# Editing a minibinder against a putative gamma-glutamylcyclotransferase

The target is a putative gamma-glutamylcyclotransferase from Thermomonosporaceae.

Target sequence: MASSNGDDRRARAAGAGAGDGARDEREGLFVYGTLRFPEVLAVLLGRVPRLEPARAPGWRVRALPGVVYPGLVPDPACTADGTLILGLSEAEQRLLDAFEGDLYERRRLALEDGRHGWAYIWRGRTEPRDWDLAGFAERHLAAYVDGCRIWRARHERAMGLGREDHRAVLRGVARGGPDSPGIGAEHERGMEPRA

Starting binder: MSLLEELIRRALGNPNYYKEKFVIFELVSELSPEQRAEVVREVREAKRRGEIAEDKEERRKRIREAEGEEDLKIELILYALAQLVAELQ

Predicted starting complex, target first:
Amino acid sequence: MASSNGDDRRARAAGAGAGDGARDEREGLFVYGTLRFPEVLAVLLGRVPRLEPARAPGWRVRALPGVVYPGLVPDPACTADGTLILGLSEAEQRLLDAFEGDLYERRRLALEDGRHGWAYIWRGRTEPRDWDLAGFAERHLAAYVDGCRIWRARHERAMGLGREDHRAVLRGVARGGPDSPGIGAEHERGMEPRA
Amino acid sequence: MSLLEELIRRALGNPNYYKEKFVIFELVSELSPEQRAEVVREVREAKRRGEIAEDKEERRKRIREAEGEEDLKIELILYALAQLVAELQ
Repeated sequence: MASSNGDDRRARAAGAGAGDGARDEREGLFVYGTLRFPEVLAVLLGRVPRLEPARAPGWRVRALPGVVYPGLVPDPACTADGTLILGLSEAEQRLLDAFEGDLYERRRLALEDGRHGWAYIWRGRTEPRDWDLAGFAERHLAAYVDGCRIWRARHERAMGLGREDHRAVLRGVARGGPDSPGIGAEHERGMEPRA
Repeated sequence: MSLLEELIRRALGNPNYYKEKFVIFELVSELSPEQRAEVVREVREAKRRGEIAEDKEERRKRIREAEGEEDLKIELILYALAQLVAELQ
């Protein structure tokens, strides 16, 4: 739900920051893993939003079993390094929520500099090691960005086109028109498998 | 083996599992309309049998309780399939 906690009190307490501070009234999104990369944000959002360094005391960024993306978990002895994304619209926030899915719990965190930010919290098991940001960038980022681009195309078409163009959305790369015979056609030829 | 089971098996075999949605999206995109309809039906049946959680909090609980890499991957794959099927409706 869109109950953002970036109210006027926060903006006024900060003295409305820079002259553009009014556009940043919402509390930001604290990201610590794959969303820290501008390349990922660019393909998901169509732009790179305002990014500022941030740290979250009491949290730790851990590797997850068998997947390349991390989880943020409580750890009173640690401070998680991250990035605060500012100026996200409601539509952009909903898109990122859809991208992260229900796998994570959204939670408001206190940041080291006194600000607050929303974060995607992992509640499952983790590996007994910290997530390796530099290693991810080196080994996985390019393929991950490609996956994000394809996911975004599918998501955007699903939101705009409904059910009749599902195959084109699922392929993403094909960019075929809604009338592609192998996808939405209901007559006998359209029912035959591609095999 | 059912088409759903085959999709799960193929997704589990991906050695560089970047995100379950990416893998499932690609695999389902190669299916014919008849095969997609079969997957939708199988996912609905799996939901009725309780093999795929229908509720968001139940999905999170199963992910939290997964005991190892393969079990976590299976839960993530099932979640991605359930989400994809919901989008096809």

All structures and binding outcomes here are computed predictions, not measurements.

## Variant 1

Say we engineer F22->N + E67->W into the starting binder, our baseline. Is the prediction a gain, a loss or no real change in binding?

Result: A large predicted loss, with no reliable binding pose. In the baseline, F22 on binder helix 2 nestles against target F99, Y144, G147 and C148, while loop residue E67 only grazes target R125. A small polar asparagine probably suits that hydrophobic patch poorly, though the bulky tryptophan may share the blame.

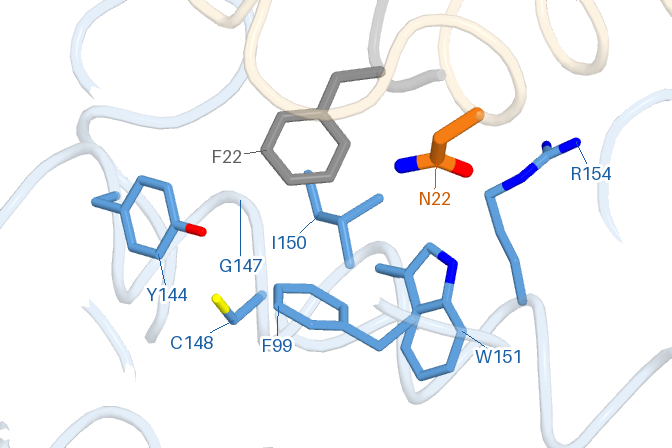
F22->N near target F99, Y144, G147 and C148, with the old side chain gray, the new one orange and target residues blue. Throughout, dashed lines are the polar contacts of just the one model drawn; the text goes by what most predictions agree on, which may be fewer bonds.

## Variant 2

Where does the L72->F variant stand relative to the baseline in predicted binding?

Result: Ahead. L72, on binder helix 5, rests against target P65 and W122. Phenylalanine keeps both and reaches target V67, suggesting that the ring covers this nonpolar surface more fully. The pose shifts and binder R59 loses its salt bridge to target D102, yet the edit joins the baseline.

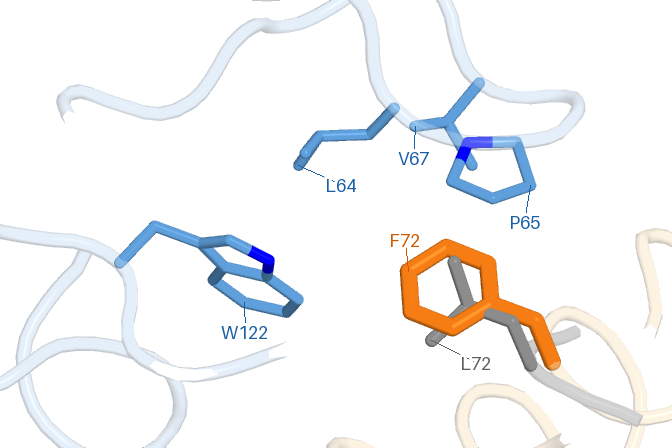
L72->F beside target L64, P65, V67 and W122.

## Variant 3

Is Y17->G + F72->D expected to let the binder engage the target more strongly?

Result: No, far less strongly, and the model cannot place the binder reliably. Glycine removes the loop tyrosine that leans on target V67, while aspartate puts a charge where F72 meets target P65, V67 and W122. Either could plausibly undermine this hydrophobic contact.

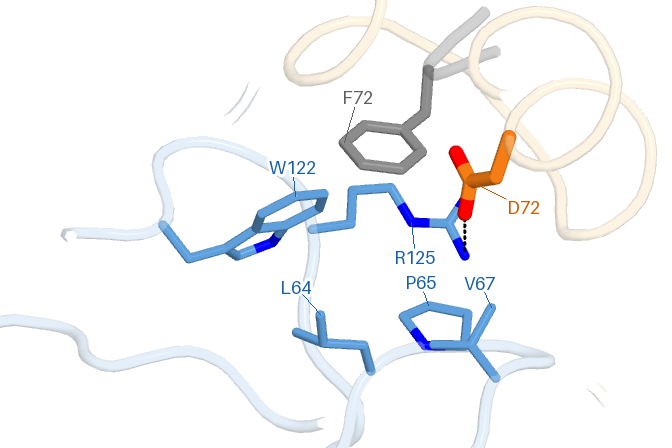
F72->D among target L64, P65, V67, W122 and R125.

## Variant 4

Say we introduce R60->Y. Is the prediction a gain, a loss or no real change?

Result: A predicted loss. R60, on binder helix 4, makes a salt bridge with target D102 and hydrogen-bonds to its backbone. Tyrosine keeps the hydrogen bond and adds contact with target L103 and R123, and the shifted pose brings binder F22 against target W151. These additions apparently do not repay the lost charge pair.

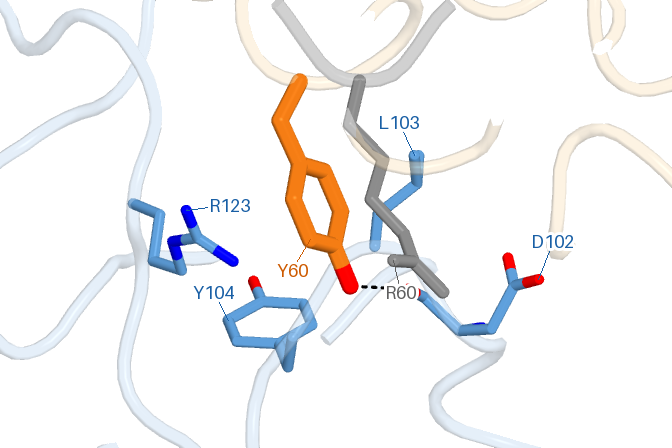
R60->Y near target D102, L103, Y104 and R123, with the old binder laid onto the new pose.

## Variant 5

How does F22->I + E30->Q compare with the baseline in predicted binding?

Result: About level, so the baseline stays. In a shifted pose, isoleucine retains target F99 and G147 and trades Y144 and C148 for W151. Binder position 30, also on helix 2, makes no lasting target contact with either side chain. Position 22 thus seems to need hydrophobic character more than an aromatic ring.

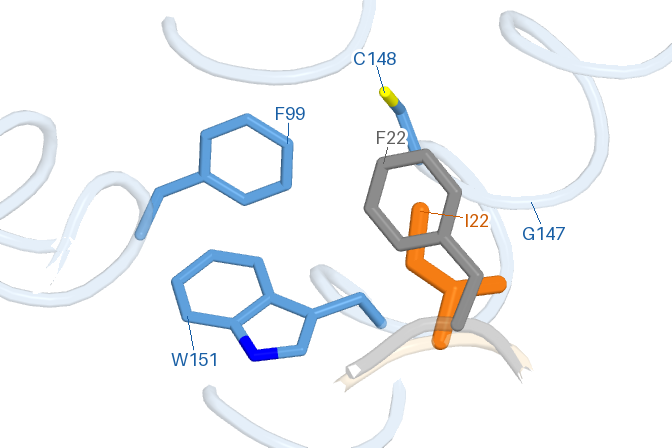
F22->I near target F99, G147, C148 and W151, with the old binder laid onto the new pose.

## Variant 6

Is Y18->Q + A66->K predicted to make the binder engage the target more strongly?

Result: Yes, far more strongly, and both edits are carried forward. Y18, in a binder loop, lies against target V68, H140 and A143. Q18 contacts V68, A143 and Y144, hydrogen-bonds to the backbone of H140 and Y144, and pairs its own backbone with that of V68. Binder loop position 66 makes a backbone hydrogen bond to target R125 as either alanine or lysine.

The pose also shifts. Binder R59 regains its salt bridge to target D102, while binder R60 loses its own and bonds to the backbone of target Y104. The glutamine's hydrogen bonds are an attractive explanation for the gain, but neither edit is tested alone.

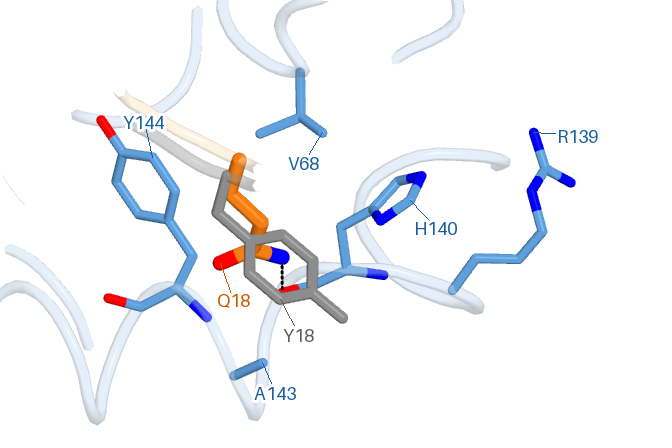
Y18->Q beside target V68, R139, H140, A143 and Y144.

## Variant 7

Suppose we make F22->W + F72->Y. Should we expect a gain, a loss or no real change?

Result: A large predicted loss, leaving no dependable pose. Both edits enlarge hydrophobic anchors. Tryptophan may crowd the space F22 fills by target F99 and G147, and tyrosine brings a hydroxyl to where F72 now meets target L64, P65, W122 and R125. Their effects cannot be separated.

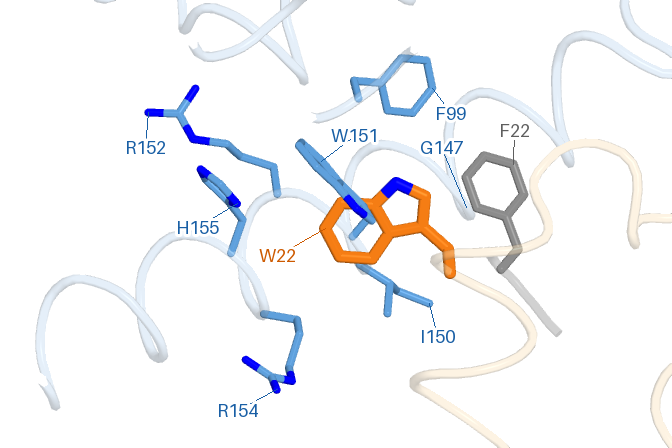
F22->W near target F99, G147, W151 and R154, with the variant laid onto the earlier design's pose.

## Variant 8

Where does Q18->N + E20->K stand against the baseline in modelled binding?

Result: Far behind, without a trustworthy pose. Asparagine keeps the amide but is a carbon shorter, so it may not reach the backbone of target H140 and Y144. Lysine reverses the charge of E20, on binder helix 2, and cannot accept a hydrogen bond from target Y69 as glutamate can. Either change could be responsible.

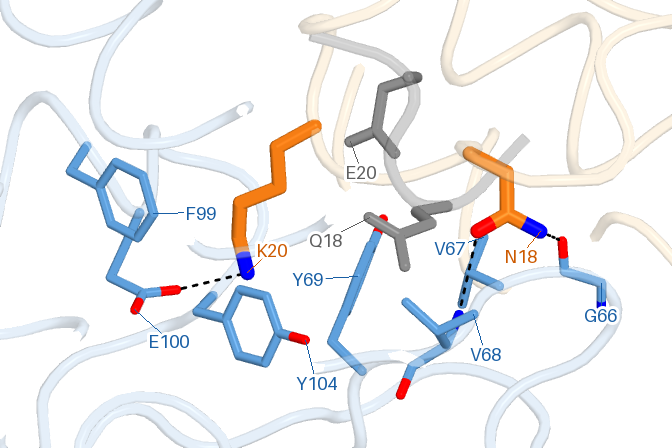
Q18->N + E20->K with target V67, V68, Y69, F99 and E100.

## Variant 9

On the present baseline, is R60->Y expected to let the binder engage the target more strongly?

Result: Yes, more strongly, and the edit is kept. Here R60 hydrogen-bonds to the backbone of target D102 and Y104 and touches L103 and E105. Tyrosine keeps the Y104 bond and lies against Y104, E105 and R123. Binder R59 tightens its contact with target D102 and binder L76 meets target L103, although binder Y79 loses a hydrogen bond to D102.

Why does this differ from variant 4? Probably because R59 now supplies the salt bridge to D102, so replacing R60 no longer sacrifices it.

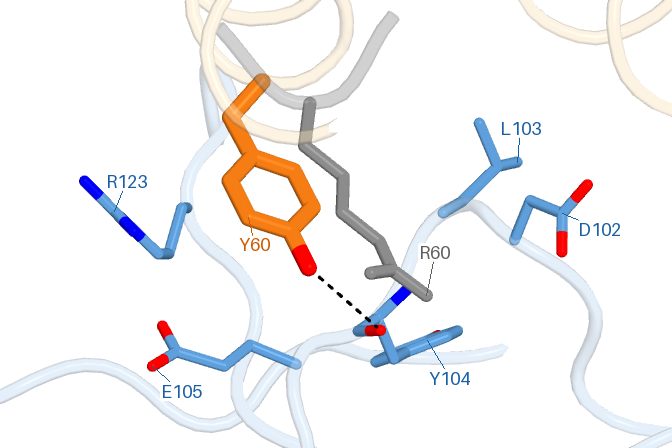
R60->Y beside target D102, L103, Y104, E105 and R123.

## Variant 10

Say we engineer in E87->N. Is the prediction a gain, a loss or no real change?

Result: No real change is predicted, and the edit is dropped. E87, late in binder helix 5, forms a salt bridge with target R154 in the starting design but by now only brushes target A98 and H155. After a pose shift, asparagine just grazes target M159. Neither appears to contribute much from this rim.

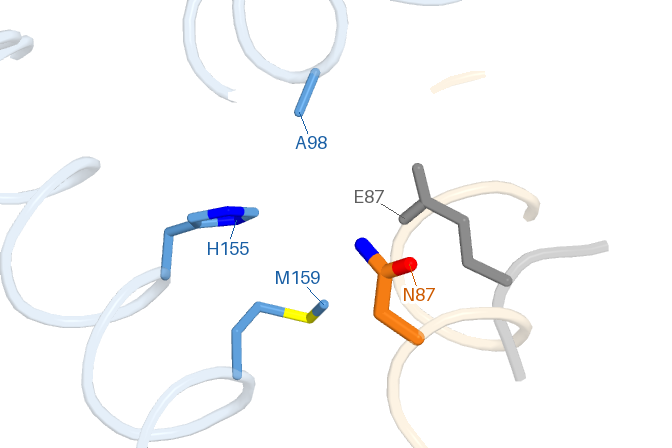
E87->N near target A98, H155 and M159.

## Variant 11

How does R59->K + L76->H rank against the baseline in predicted binding?

Result: Far behind, with no convincing pose. R59, on binder helix 4, holds target D102 through both a salt bridge and a bond to its backbone. Lysine keeps the charge but lacks arginine's broad hydrogen-bonding head. On helix 5, histidine puts a polar ring where L76 touches target L103. Either mismatch might explain the loss.

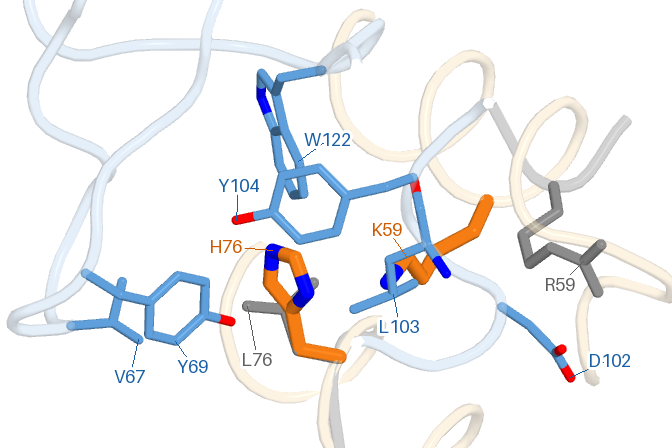
R59->K + L76->H near target Y69, D102, L103 and W122, with the variant laid onto the earlier design's pose.

## Variant 12

Is E69->L predicted to let the binder engage the target more strongly?

Result: No, about as strongly, so the baseline stands. E69, on binder helix 5, touches target P65 and G66 without forming a salt bridge. Leucine keeps only the P65 contact. The charge seems dispensable, and a nonpolar replacement offers no evident advantage.

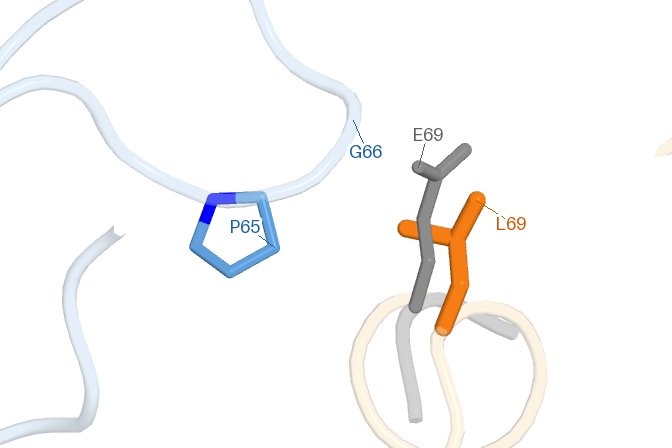
E69->L beside target P65 and G66.

## Variant 13

Suppose we install L76->W. Do we expect a gain, a loss or no real change?

Result: A large predicted loss, and the binder has no reliable placement. This lone edit shows that binder position 76 is sensitive in its own right. Leucine fits against target L103, where tryptophan, though hydrophobic, is probably too bulky. The histidine of variant 11 also fits a preference for a compact aliphatic side chain.

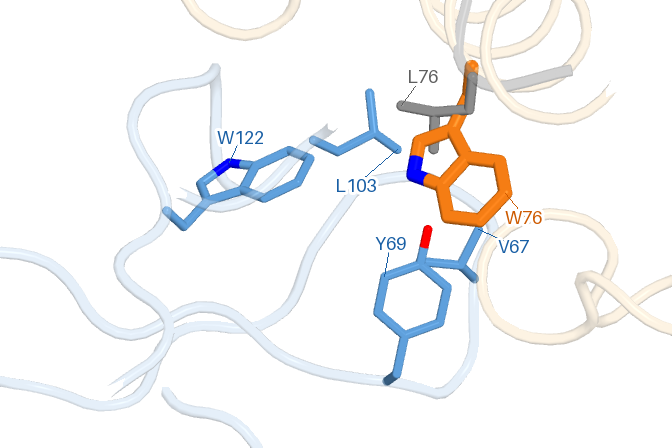
L76->W near target V67, Y69, L103 and W122, with the variant laid onto the earlier design's pose.

## Variant 14

Where does E57->K + Q83->R stand relative to the baseline in computed binding?

Result: Far behind. E57, on binder helix 4, forms a salt bridge with target R123, whereas lysine, sharing that arginine's charge, makes no lasting contact. Q83, on helix 5, hydrogen-bonds to the backbone of target A98, while its replacement only skims A98, G101 and D102. Both polar links vanish, and their shares of the loss are unknown.

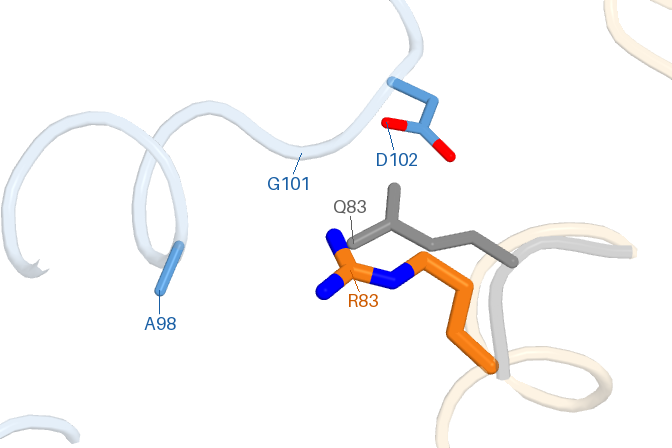
Q83->R near target A98, G101 and D102.

## Variant 15

Is Q18->E + I63->A expected to make the binder engage the target more strongly?

Result: No, far less strongly, and no credible pose emerges. Glutamate matches glutamine's length but cannot donate side-chain hydrogen bonds to backbone carbonyls, such as those of target H140 and Y144. On binder helix 4, alanine removes most of the side chain that I63 sets against target W122 and G124. Either could account for the outcome.

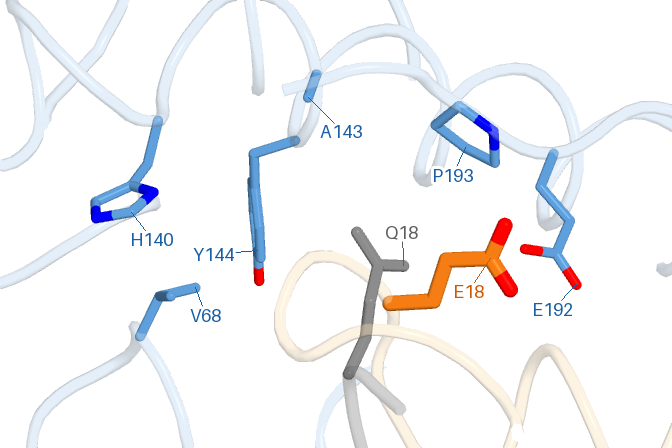
Q18->E beside target V68, H140, A143 and Y144.

## Variant 16

Say we engineer in E20->P. Is the prediction a gain, a loss or no real change?

Result: A predicted loss, so the edit is dropped. Proline still touches target Y69 but cannot form glutamate's hydrogen bond to it. The pose shifts, costing binder Q18 its bonds to the backbone of target V68 and H140, and binder R59 its bond to the backbone of target D102. Proline's rigidity may disturb the neighboring binder loop.

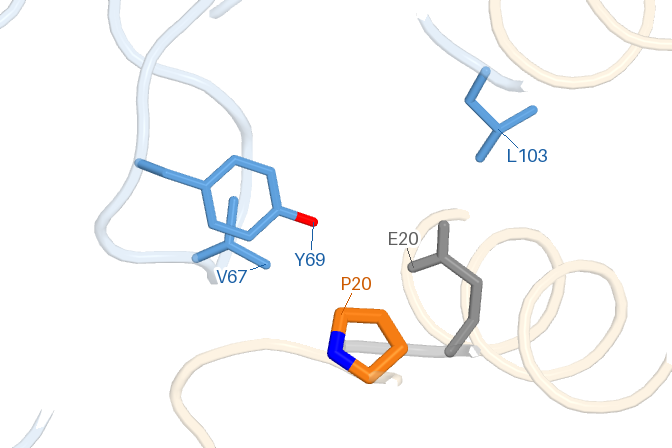
E20->P near target V67, Y69 and L103.

## What the target wants from a binder

The best design is variant 9, carrying Y18->Q + R60->Y + A66->K + L72->F. It is predicted to bind far better than the start, with a confidently modelled interface.

Final binder: MSLLEELIRRALGNPNYQKEKFVIFELVSELSPEQRAEVVREVREAKRRGEIAEDKEERYKRIREKEGEEDFKIELILYALAQLVAELQ

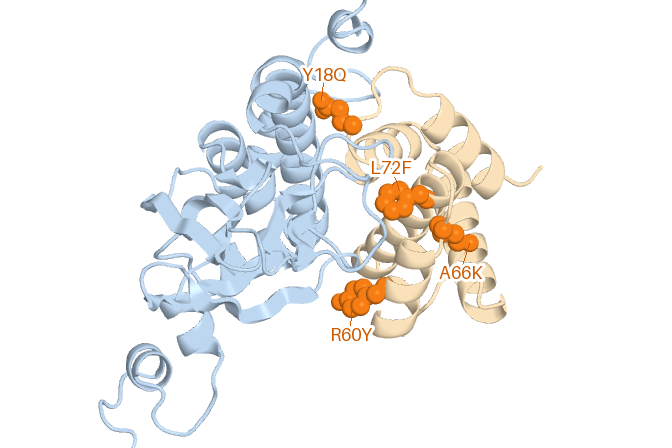
The final complex, with the target pale blue, the binder pale orange and side chains that differ from the start as orange spheres.

The predictions favor well-fitted hydrophobic anchors: phenylalanine at binder position 72 against target P65 and W122, leucine at 76 against target L103, and phenylalanine or isoleucine at 22 against target F99 and G147. Variants with charged, polar or oversized replacements at these positions fare badly.

Around these anchors, the predictions favor specific polar links: binder Q18 to the backbone of target H140 and Y144, binder E20 to target Y69, and binder R59 to target D102. Tyrosine at binder position 60 appears to help once R59 holds D102. Binder E57, I63 and Q83 look worth keeping, though the evidence for them, as for Q18 and R59, comes from paired edits. Binder positions 30, 69 and 87 tolerate the changes tried.

The predictions argue against tryptophan at 76, proline at 20 and giving up the salt bridge to target D102. More tentatively, they disfavor shortening or charging Q18 and reversing the charge of E20 or E57.